Client: Which surface of the target does the binder cover?

Consultant: The target is a DUF1902 domain-containing protein from Pseudonocardiaceae. The binder, a nanobody, covers a patch of strands, loops and helix that mixes hydrophobic and acidic side chains. All structures and outcomes here are computed predictions, unchecked by experiment.

Client: The target sequence is: MNSTIAIMLQFDWGTGPFWVSVDGEIPYDCCPDEINEVVPLSDELIDAVAEWDERMQRTYNDDVPQDSGIQDPEEEARWKDEGRELARRLKAEVGADVRVEYAPLGGAVEIIEG

The starting binder, our first reference, is: QVQLQESGGGLVQAGGSLRLSCAASGRLSDRTVMGWFRKAPGKEREFVAAIKLRNGKTYYADSVKGRFAFSRDNAKNTVYLQMNSLKPEDTAVYYCVAVEITTGDGGGITVSKYWGQGTQVTVSS

Predicted structure:
Amino acid sequence: MNSTIAIMLQFDWGTGPFWVSVDGEIPYDCCPDEINEVVPLSDELIDAVAEWDERMQRTYNDDVPQDSGIQDPEEEARWKDEGRELARRLKAEVGADVRVEYAPLGGAVEIIEG
Amino acid sequence: QVQLQESGGGLVQAGGSLRLSCAASGRLSDRTVMGWFRKAPGKEREFVAAIKLRNGKTYYADSVKGRFAFSRDNAKNTVYLQMNSLKPEDTAVYYCVAVEITTGDGGGITVSKYWGQGTQVTVSS
């Protein structure tokens, strides 16, 4: 029985950006310093994803949580587009054997074909 | 090679509690994710909970959040699922699973997935 690995690039508060699952089950998040234990990725891609994730993570407002997030809608849209491009780079690096998805904030999960 | 053995199932009244155990024989790396699934008659097998051994972070299906708690005993090769506020809908055979993803020297990816034999949980109304 061959198992299918999926990696979903997803922002969520206080989690790693790489969400791993096996056979569409058993989801868990990985931080940038863990993901190479699951799939070999270039340092350049890992660093880019980490910076993308941190750009949103640092907007969290401990005093007024509802004020968290990128406030400018055009900047937020560019950030979402950057995430989609990072997911395409991720797919290019892992190849055909690993399913890649992108979950844009506030949107539906997208399957990344390459 | 890892073998998993569940225990702790049984019959309990609605509103009651049970604690399931899953003992692993063999070596588990800190890259292992342990999980619980359940299968009820006439339903597909569903995810219940997972624990990441590296840091103990837990993940739950929406249907059990706030009622179930996954934990482990660091000194023993064992994980636990504490099930509280049980409902008849929780009746199922519960299976323990261990998954490890290993990257080889050449970059090849190997998935190791091990299942226990299951333990019956029955919640009477």

Consultant: Numbering is sequential along each chain, with no antibody scheme. Mutations are always in the binder, and the residues they touch are the target's.

Client: The first trial is Arg54Tyr/Val99Tyr. Arg54 in CDR2 forms salt bridges with target Glu34 and Glu37, and Val99 in CDR3 touches Val22 and Ile26. Does predicted affinity go up or down?

Consultant: Down. Tyr99 adds a hydrogen bond to Glu25, but Tyr54 merely rests against Glu34, and binder Tyr59 loses Trp19. The missing salt bridges may outweigh the gain.

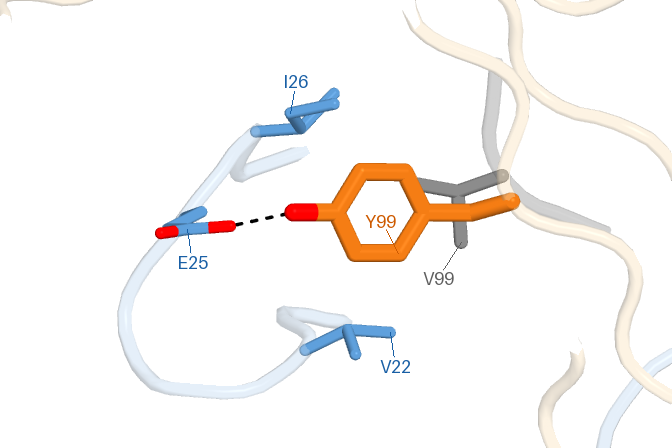
Val99Tyr beside target Val22, Glu25 and Ile26, with the old side chain gray, the new one orange and the target blue. Here and below, any dashes link polar atoms that lie close in one sampled model; some don't hold up in repeat predictions, and the text doesn't count them.

Client: Arg31 in CDR1 lies against Glu37. After Arg31Thr/Val99Ile, does the modelled binder attach better?

Consultant: No, about as before. Both new residues keep the same partners, so the interface seems little changed. The reference stays.

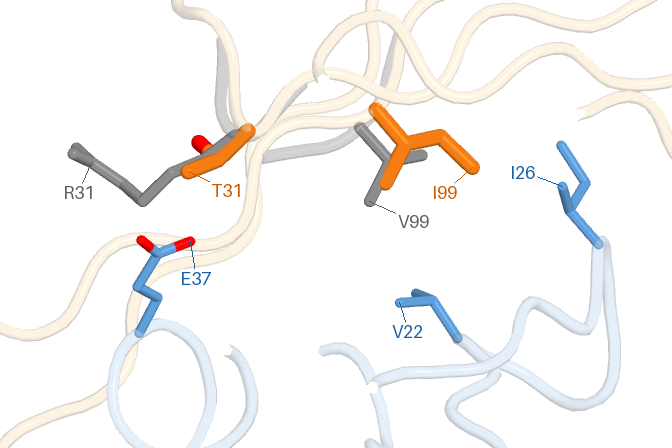
Val99Ile and Arg31Thr with target Val22, Ile26 and Glu37.

Client: Assume Arg31His/Thr103Phe. Thr103 in CDR3 hydrogen-bonds to the Val38 backbone and touches Pro40. Is binding predicted to drop?

Consultant: Yes, sharply, and no reliable pose emerges. Phenylalanine cannot make that hydrogen bond and may be too bulky, though His31 could share the blame.

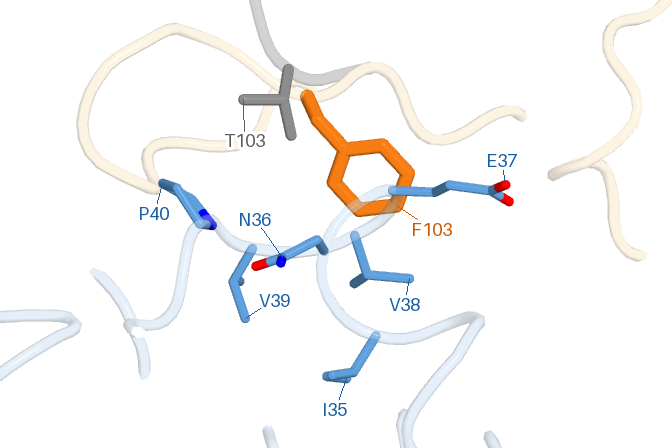
Thr103Phe overlaid on the reference pose, near target Glu37, Val38 and Pro40.

Client: Val33 touches Ile26 and Tyr28. Lys52 meets Tyr28, the Asp29 backbone and Glu34, while Lys57 pairs with Asp29. Which way does Val33Ile/Lys52Arg/Lys57Arg push predicted affinity?

Consultant: Far down, leaving the placement uncertain. Charge is preserved, but every side chain grows, so space may be tight here.

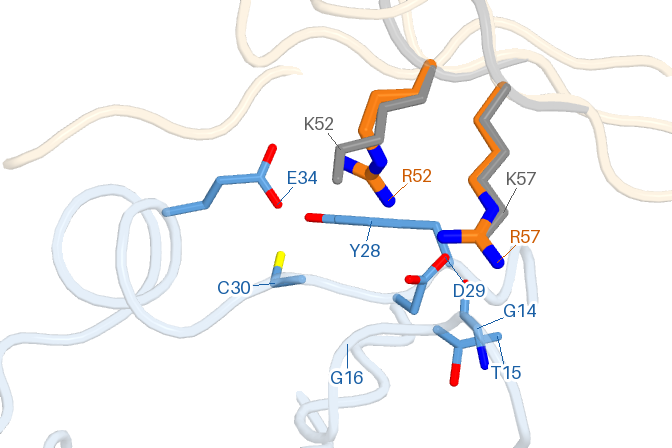
Lys52Arg and Lys57Arg overlaid on the reference pose, near target Tyr28, Asp29 and Glu34.

Client: Val111 in CDR3 rests on Ser3 and Ile5. Is attachment expected to improve with Val33Trp/Val111Asp?

Consultant: No, it is far weaker, with no convincing complex. Tryptophan could crowd Ile26 and Tyr28, and aspartate brings charge to a largely nonpolar spot.

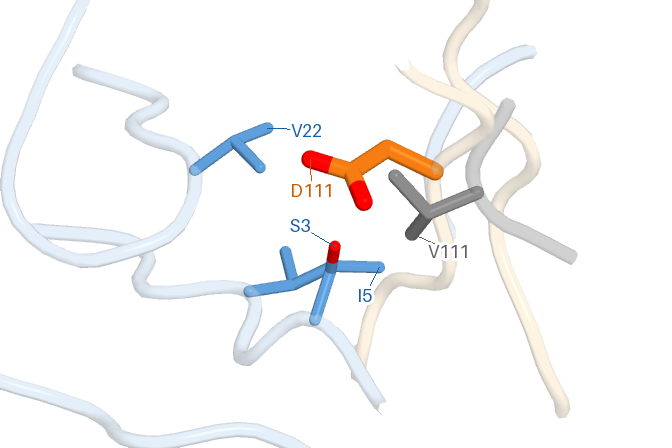
Val111Asp overlaid on the reference pose, beside target Ser3, Ile5 and Val22.

Client: Suppose Val99Ile/Thr103Val/Ile109Met, where Ile109 touches Ile5 and Val39. Does predicted binding fall?

Consultant: No, it rises, and this becomes the reference. Ile99 keeps its partners. Val103 gives up the hydrogen bond but nestles against Glu37, Val38 and Pro40, and Met109 additionally reaches Pro40 and Val98. Broader nonpolar contact probably helps, though no single mutation can take the credit.

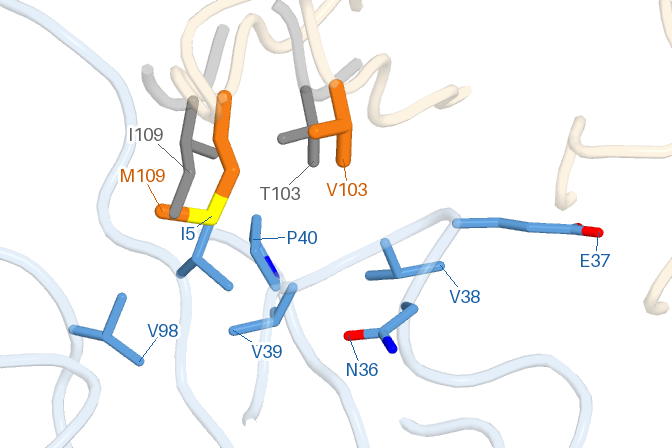
Ile109Met and Thr103Val with target Ile5, Glu37, Val38, Val39, Pro40 and Val98.

Client: Asp30 has no lasting target contact, and Ile99 covers Val22 and Ile26. Does Asp30Ser/Ile99Val raise or lower computed affinity?

Consultant: It lowers it greatly, and the pose becomes unreliable. Contacts don't explain this, since the starting design accommodates Val99. Perhaps Asp30 supports the shape of CDR1.

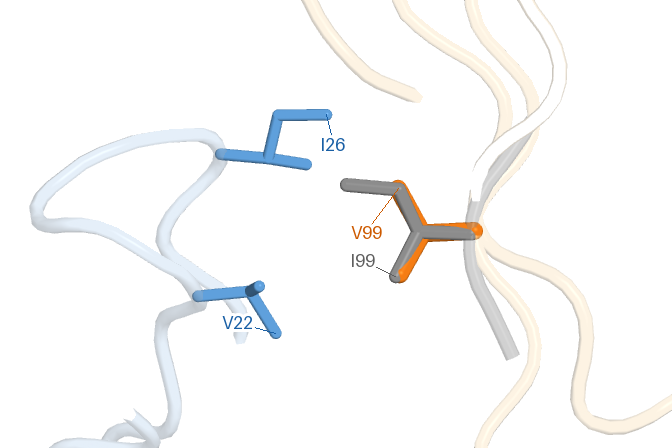
Ile99Val overlaid on the reference pose, beside target Val22 and Ile26.

Client: Ala50 in CDR2 grazes Ile26, and Arg54 now pairs with Glu37. Does Ala50Pro/Arg54Lys give better predicted attachment?

Consultant: No, much poorer, without a dependable pose. Proline may distort the binder's strand, and lysine has less reach than arginine.

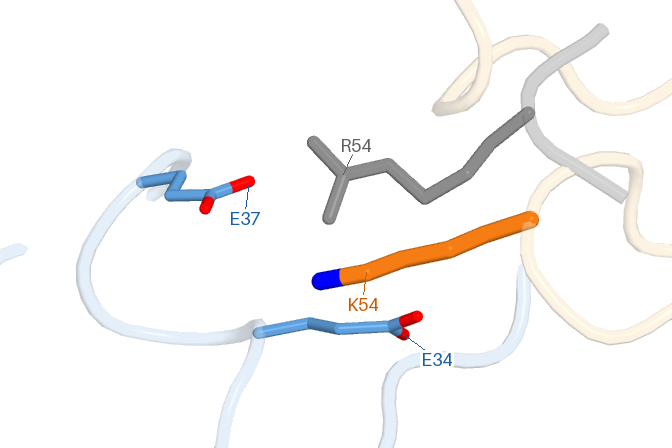
Arg54Lys with target Glu34 and Glu37.

Client: Take Ala50Trp/Tyr59Val/Val97Tyr. Tyr59 lies against Trp19 and Tyr28 and hydrogen-bonds to Asp29, while Val97 brushes Ile26. Is a drop predicted?

Consultant: Yes, a large one, with no settled placement. Valine cannot reproduce Tyr59's hydrogen bonding, and two new aromatic side chains may crowd Ile26.

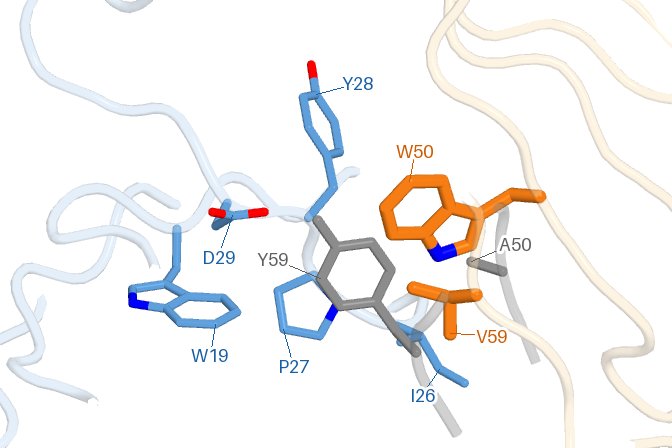
Tyr59Val and Ala50Trp with target Trp19, Ile26, Tyr28 and Asp29.

Client: Asn55 in CDR2 has no regular partner. With Asn55Asp/Val97Ile, is modelled affinity up or down?

Consultant: Up, and both mutations carry forward. The contacts offer little explanation: Ile97 only skims Glu25 and Ile26, and Asp55 sits near the like-charged Glu34. Ile99 also loses Ile26, and Val103 loses Glu37.

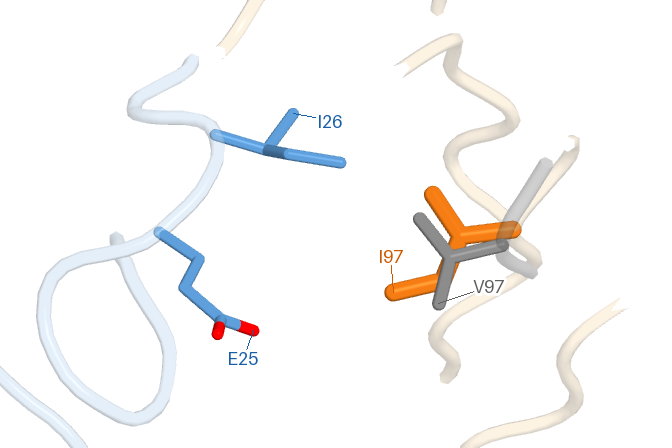
Val97Ile beside target Glu25 and Ile26.

Client: Val33 now rests on Tyr28, and Gly107 in CDR3 grazes Pro40. Should Val33Tyr/Gly107Asp attach better in the prediction?

Consultant: No, far less well, and no clear pose appears. Tyrosine may not fit, and aspartate adds negative charge near an acidic target.

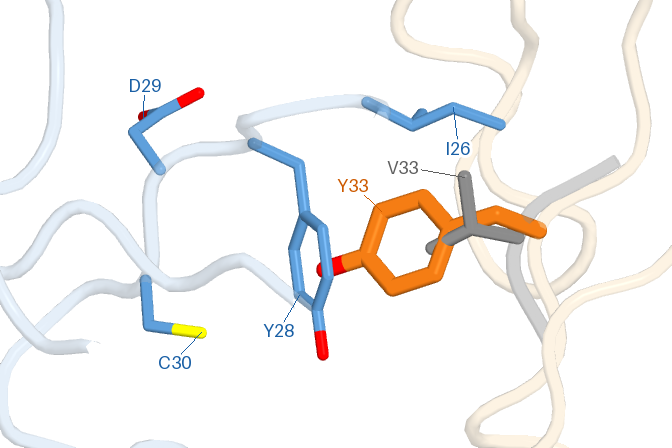
Val33Tyr overlaid on the reference pose, near target Ile26, Tyr28 and Asp29.

Client: Arg31 now only brushes Glu37. If Arg31Lys/Gly107Arg is introduced, is binding predicted to weaken?

Consultant: No, it stays level, so the reference holds. Lys31 touches Glu37, Arg107 leans on Pro40, and binder Val33 and Ile99 regain Ile26. Neither new side chain forms a salt bridge, which may limit any benefit.

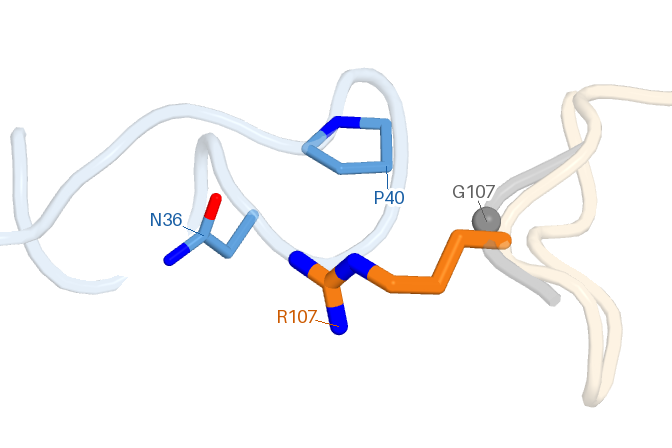
Gly107Arg with target Asn36 and Pro40.

Client: Ile101 in CDR3 sits among Ile5, Val22 and Val38. Where does Arg31Phe/Ile101Ser send predicted affinity?

Consultant: Steeply down. Phe31 finds no stable partner, and Ser101 just skims Glu37 and Val38. New contacts from binder Thr32, Val33 and Arg54 apparently cannot make up for vacating that hydrophobic patch.

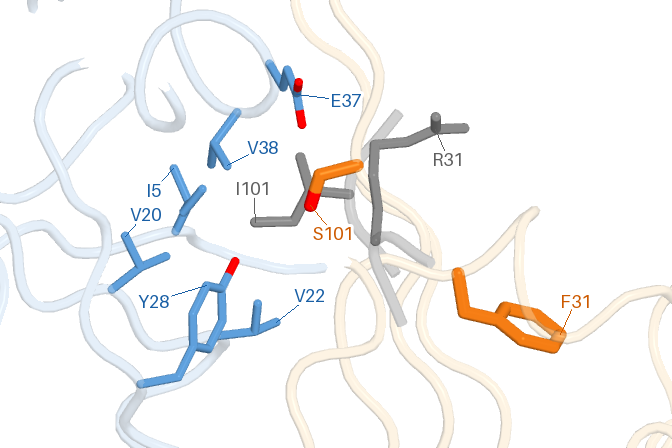
Ile101Ser and Arg31Phe with target Ile5, Val22, Glu37 and Val38.

Client: Ile99 touches Val22, and Val111 touches Ser3, Ile5 and Val22. Is the computed attachment better after Ile99Phe/Val111Tyr?

Consultant: No, much worse. The binder shifts, leaving Phe99 grazing Ile26 and Tyr111 grazing Ser3. Ile101 loses Ile5 and Val22, and Val103 loses Val38. Together, the rings seem to pry CDR3 away.

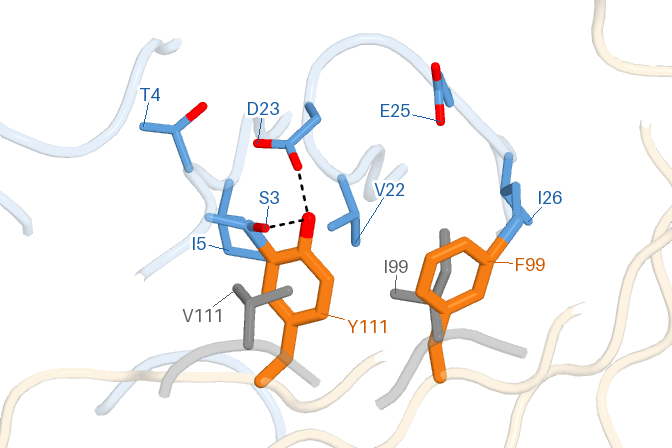
Val111Tyr and Ile99Phe with target Ser3, Ile5, Val22 and Ile26.

Client: Assume Arg31Ile/Arg54Leu/Tyr59Phe, at positions facing Glu37, Glu34 and Asp29. Is binding expected to decline?

Consultant: Yes, severely, with no trustworthy pose. Removing Arg54's charge and Tyr59's hydroxyl probably leaves those acids short of partners.

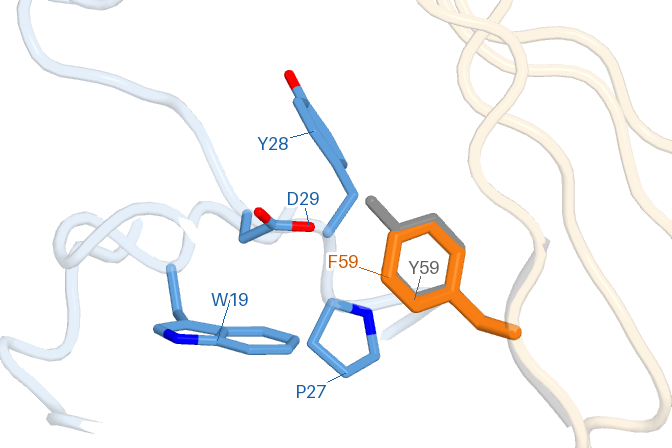
Tyr59Phe overlaid on the reference pose, near target Trp19, Tyr28 and Asp29.

Client: Arg54Leu/Ile101Arg changes a partner of Glu37 and a partner of Ile5, Val22 and Val38. Is predicted affinity higher or lower?

Consultant: Far lower, and the placement is unresolved. Both swaps look mismatched: leucine faces acids, while arginine faces hydrophobic residues.

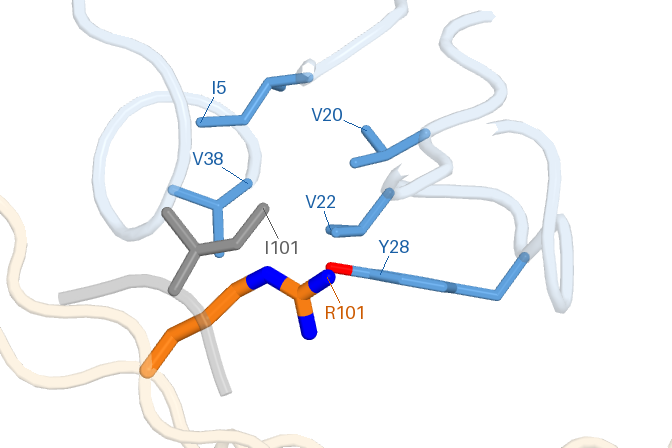
Ile101Arg overlaid on the reference pose, among target Ile5, Val22 and Val38.

Client: Does the modelled binder hold on better with Val33Arg/Lys57His/Ile101Arg, which alters contacts with Tyr28, Asp29 and that hydrophobic patch?

Consultant: No, far less well, with no credible pose. The arginines would bury charge, and mostly neutral histidine is probably a poor substitute in the Asp29 salt bridge.

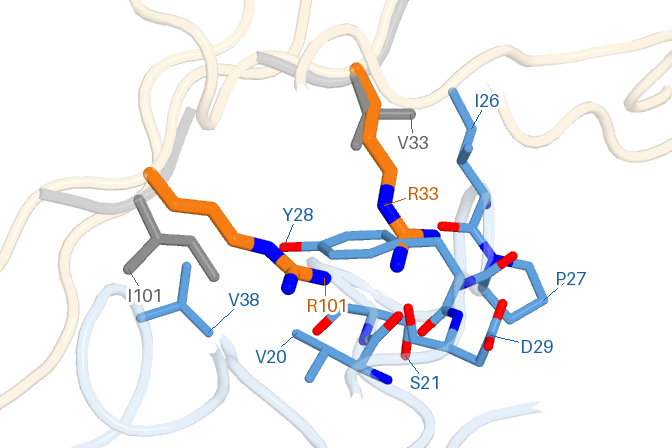
Ile101Arg and Val33Arg overlaid on the reference pose, near target Ile26, Tyr28 and Val38.

Client: Suppose Arg31Thr/Ala50Gly, where the old residues lightly touch Glu37 and Ile26 respectively. Is binding predicted to drop?

Consultant: No, it is predicted to rise, making this the reference. Thr31 meets Val38, Gly50 still grazes Ile26, and binder Val33 and Ile99 regain Ile26. Smaller residues may let the binder settle closer, but Arg31Thr brings no gain alongside Val99Ile earlier, so the credit is uncertain.

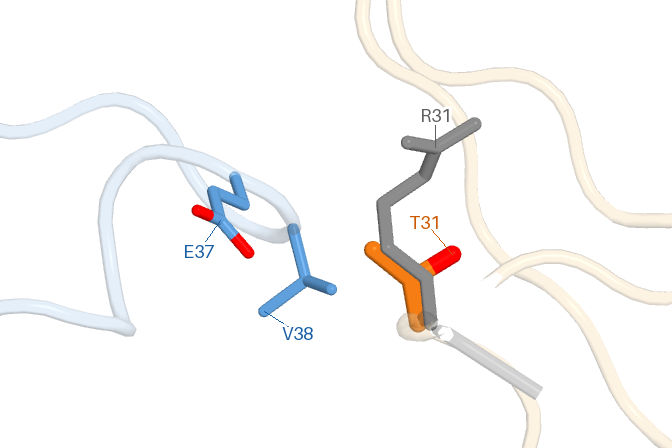
Arg31Thr with target Glu37 and Val38.

Client: Which design is best overall?

Consultant: That one, with a confidently modelled interface and far better predicted binding than the start. It carries Arg31Thr/Ala50Gly/Asn55Asp/Val97Ile/Val99Ile/Thr103Val/Ile109Met: QVQLQESGGGLVQAGGSLRLSCAASGRLSDTTVMGWFRKAPGKEREFVAGIKLRDGKTYYADSVKGRFAFSRDNAKNTVYLQMNSLKPEDTAVYYCIAIEITVGDGGGMTVSKYWGQGTQVTVSS

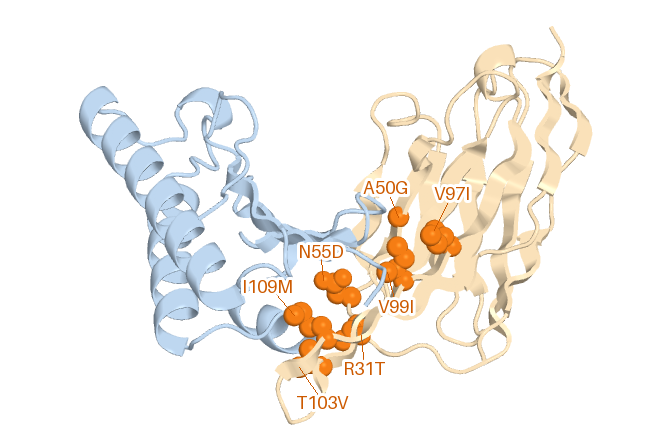
The final complex, with the target pale blue, the binder pale orange and the side chains that differ from the start as orange spheres.

Client: What does this target want from a binder?

Consultant: The predictions favor aliphatic side chains on its hydrophobic surface. Binder Ile99, Ile101, Val103, Met109 and Val111 together cover target Ile5, Val22, Val38, Val39 and Pro40. Binder Val33, Ile97 and framework Phe37 and Phe47 surround target Ile26, with small residues at binder positions 31 and 50.

They also favor partners for the target's acids: binder Lys52 and Arg54 for Glu34, Arg54 for Glu37, Lys57 and Tyr59 for Asp29, and Lys113 for Asp23 and Glu25.

They argue against enlarging binder position 33, aromatic rings at 99, 103 or 111, polar or charged residues at 101, and replacing Arg54 or Tyr59. Every trial combines mutations, so each preference remains an inference.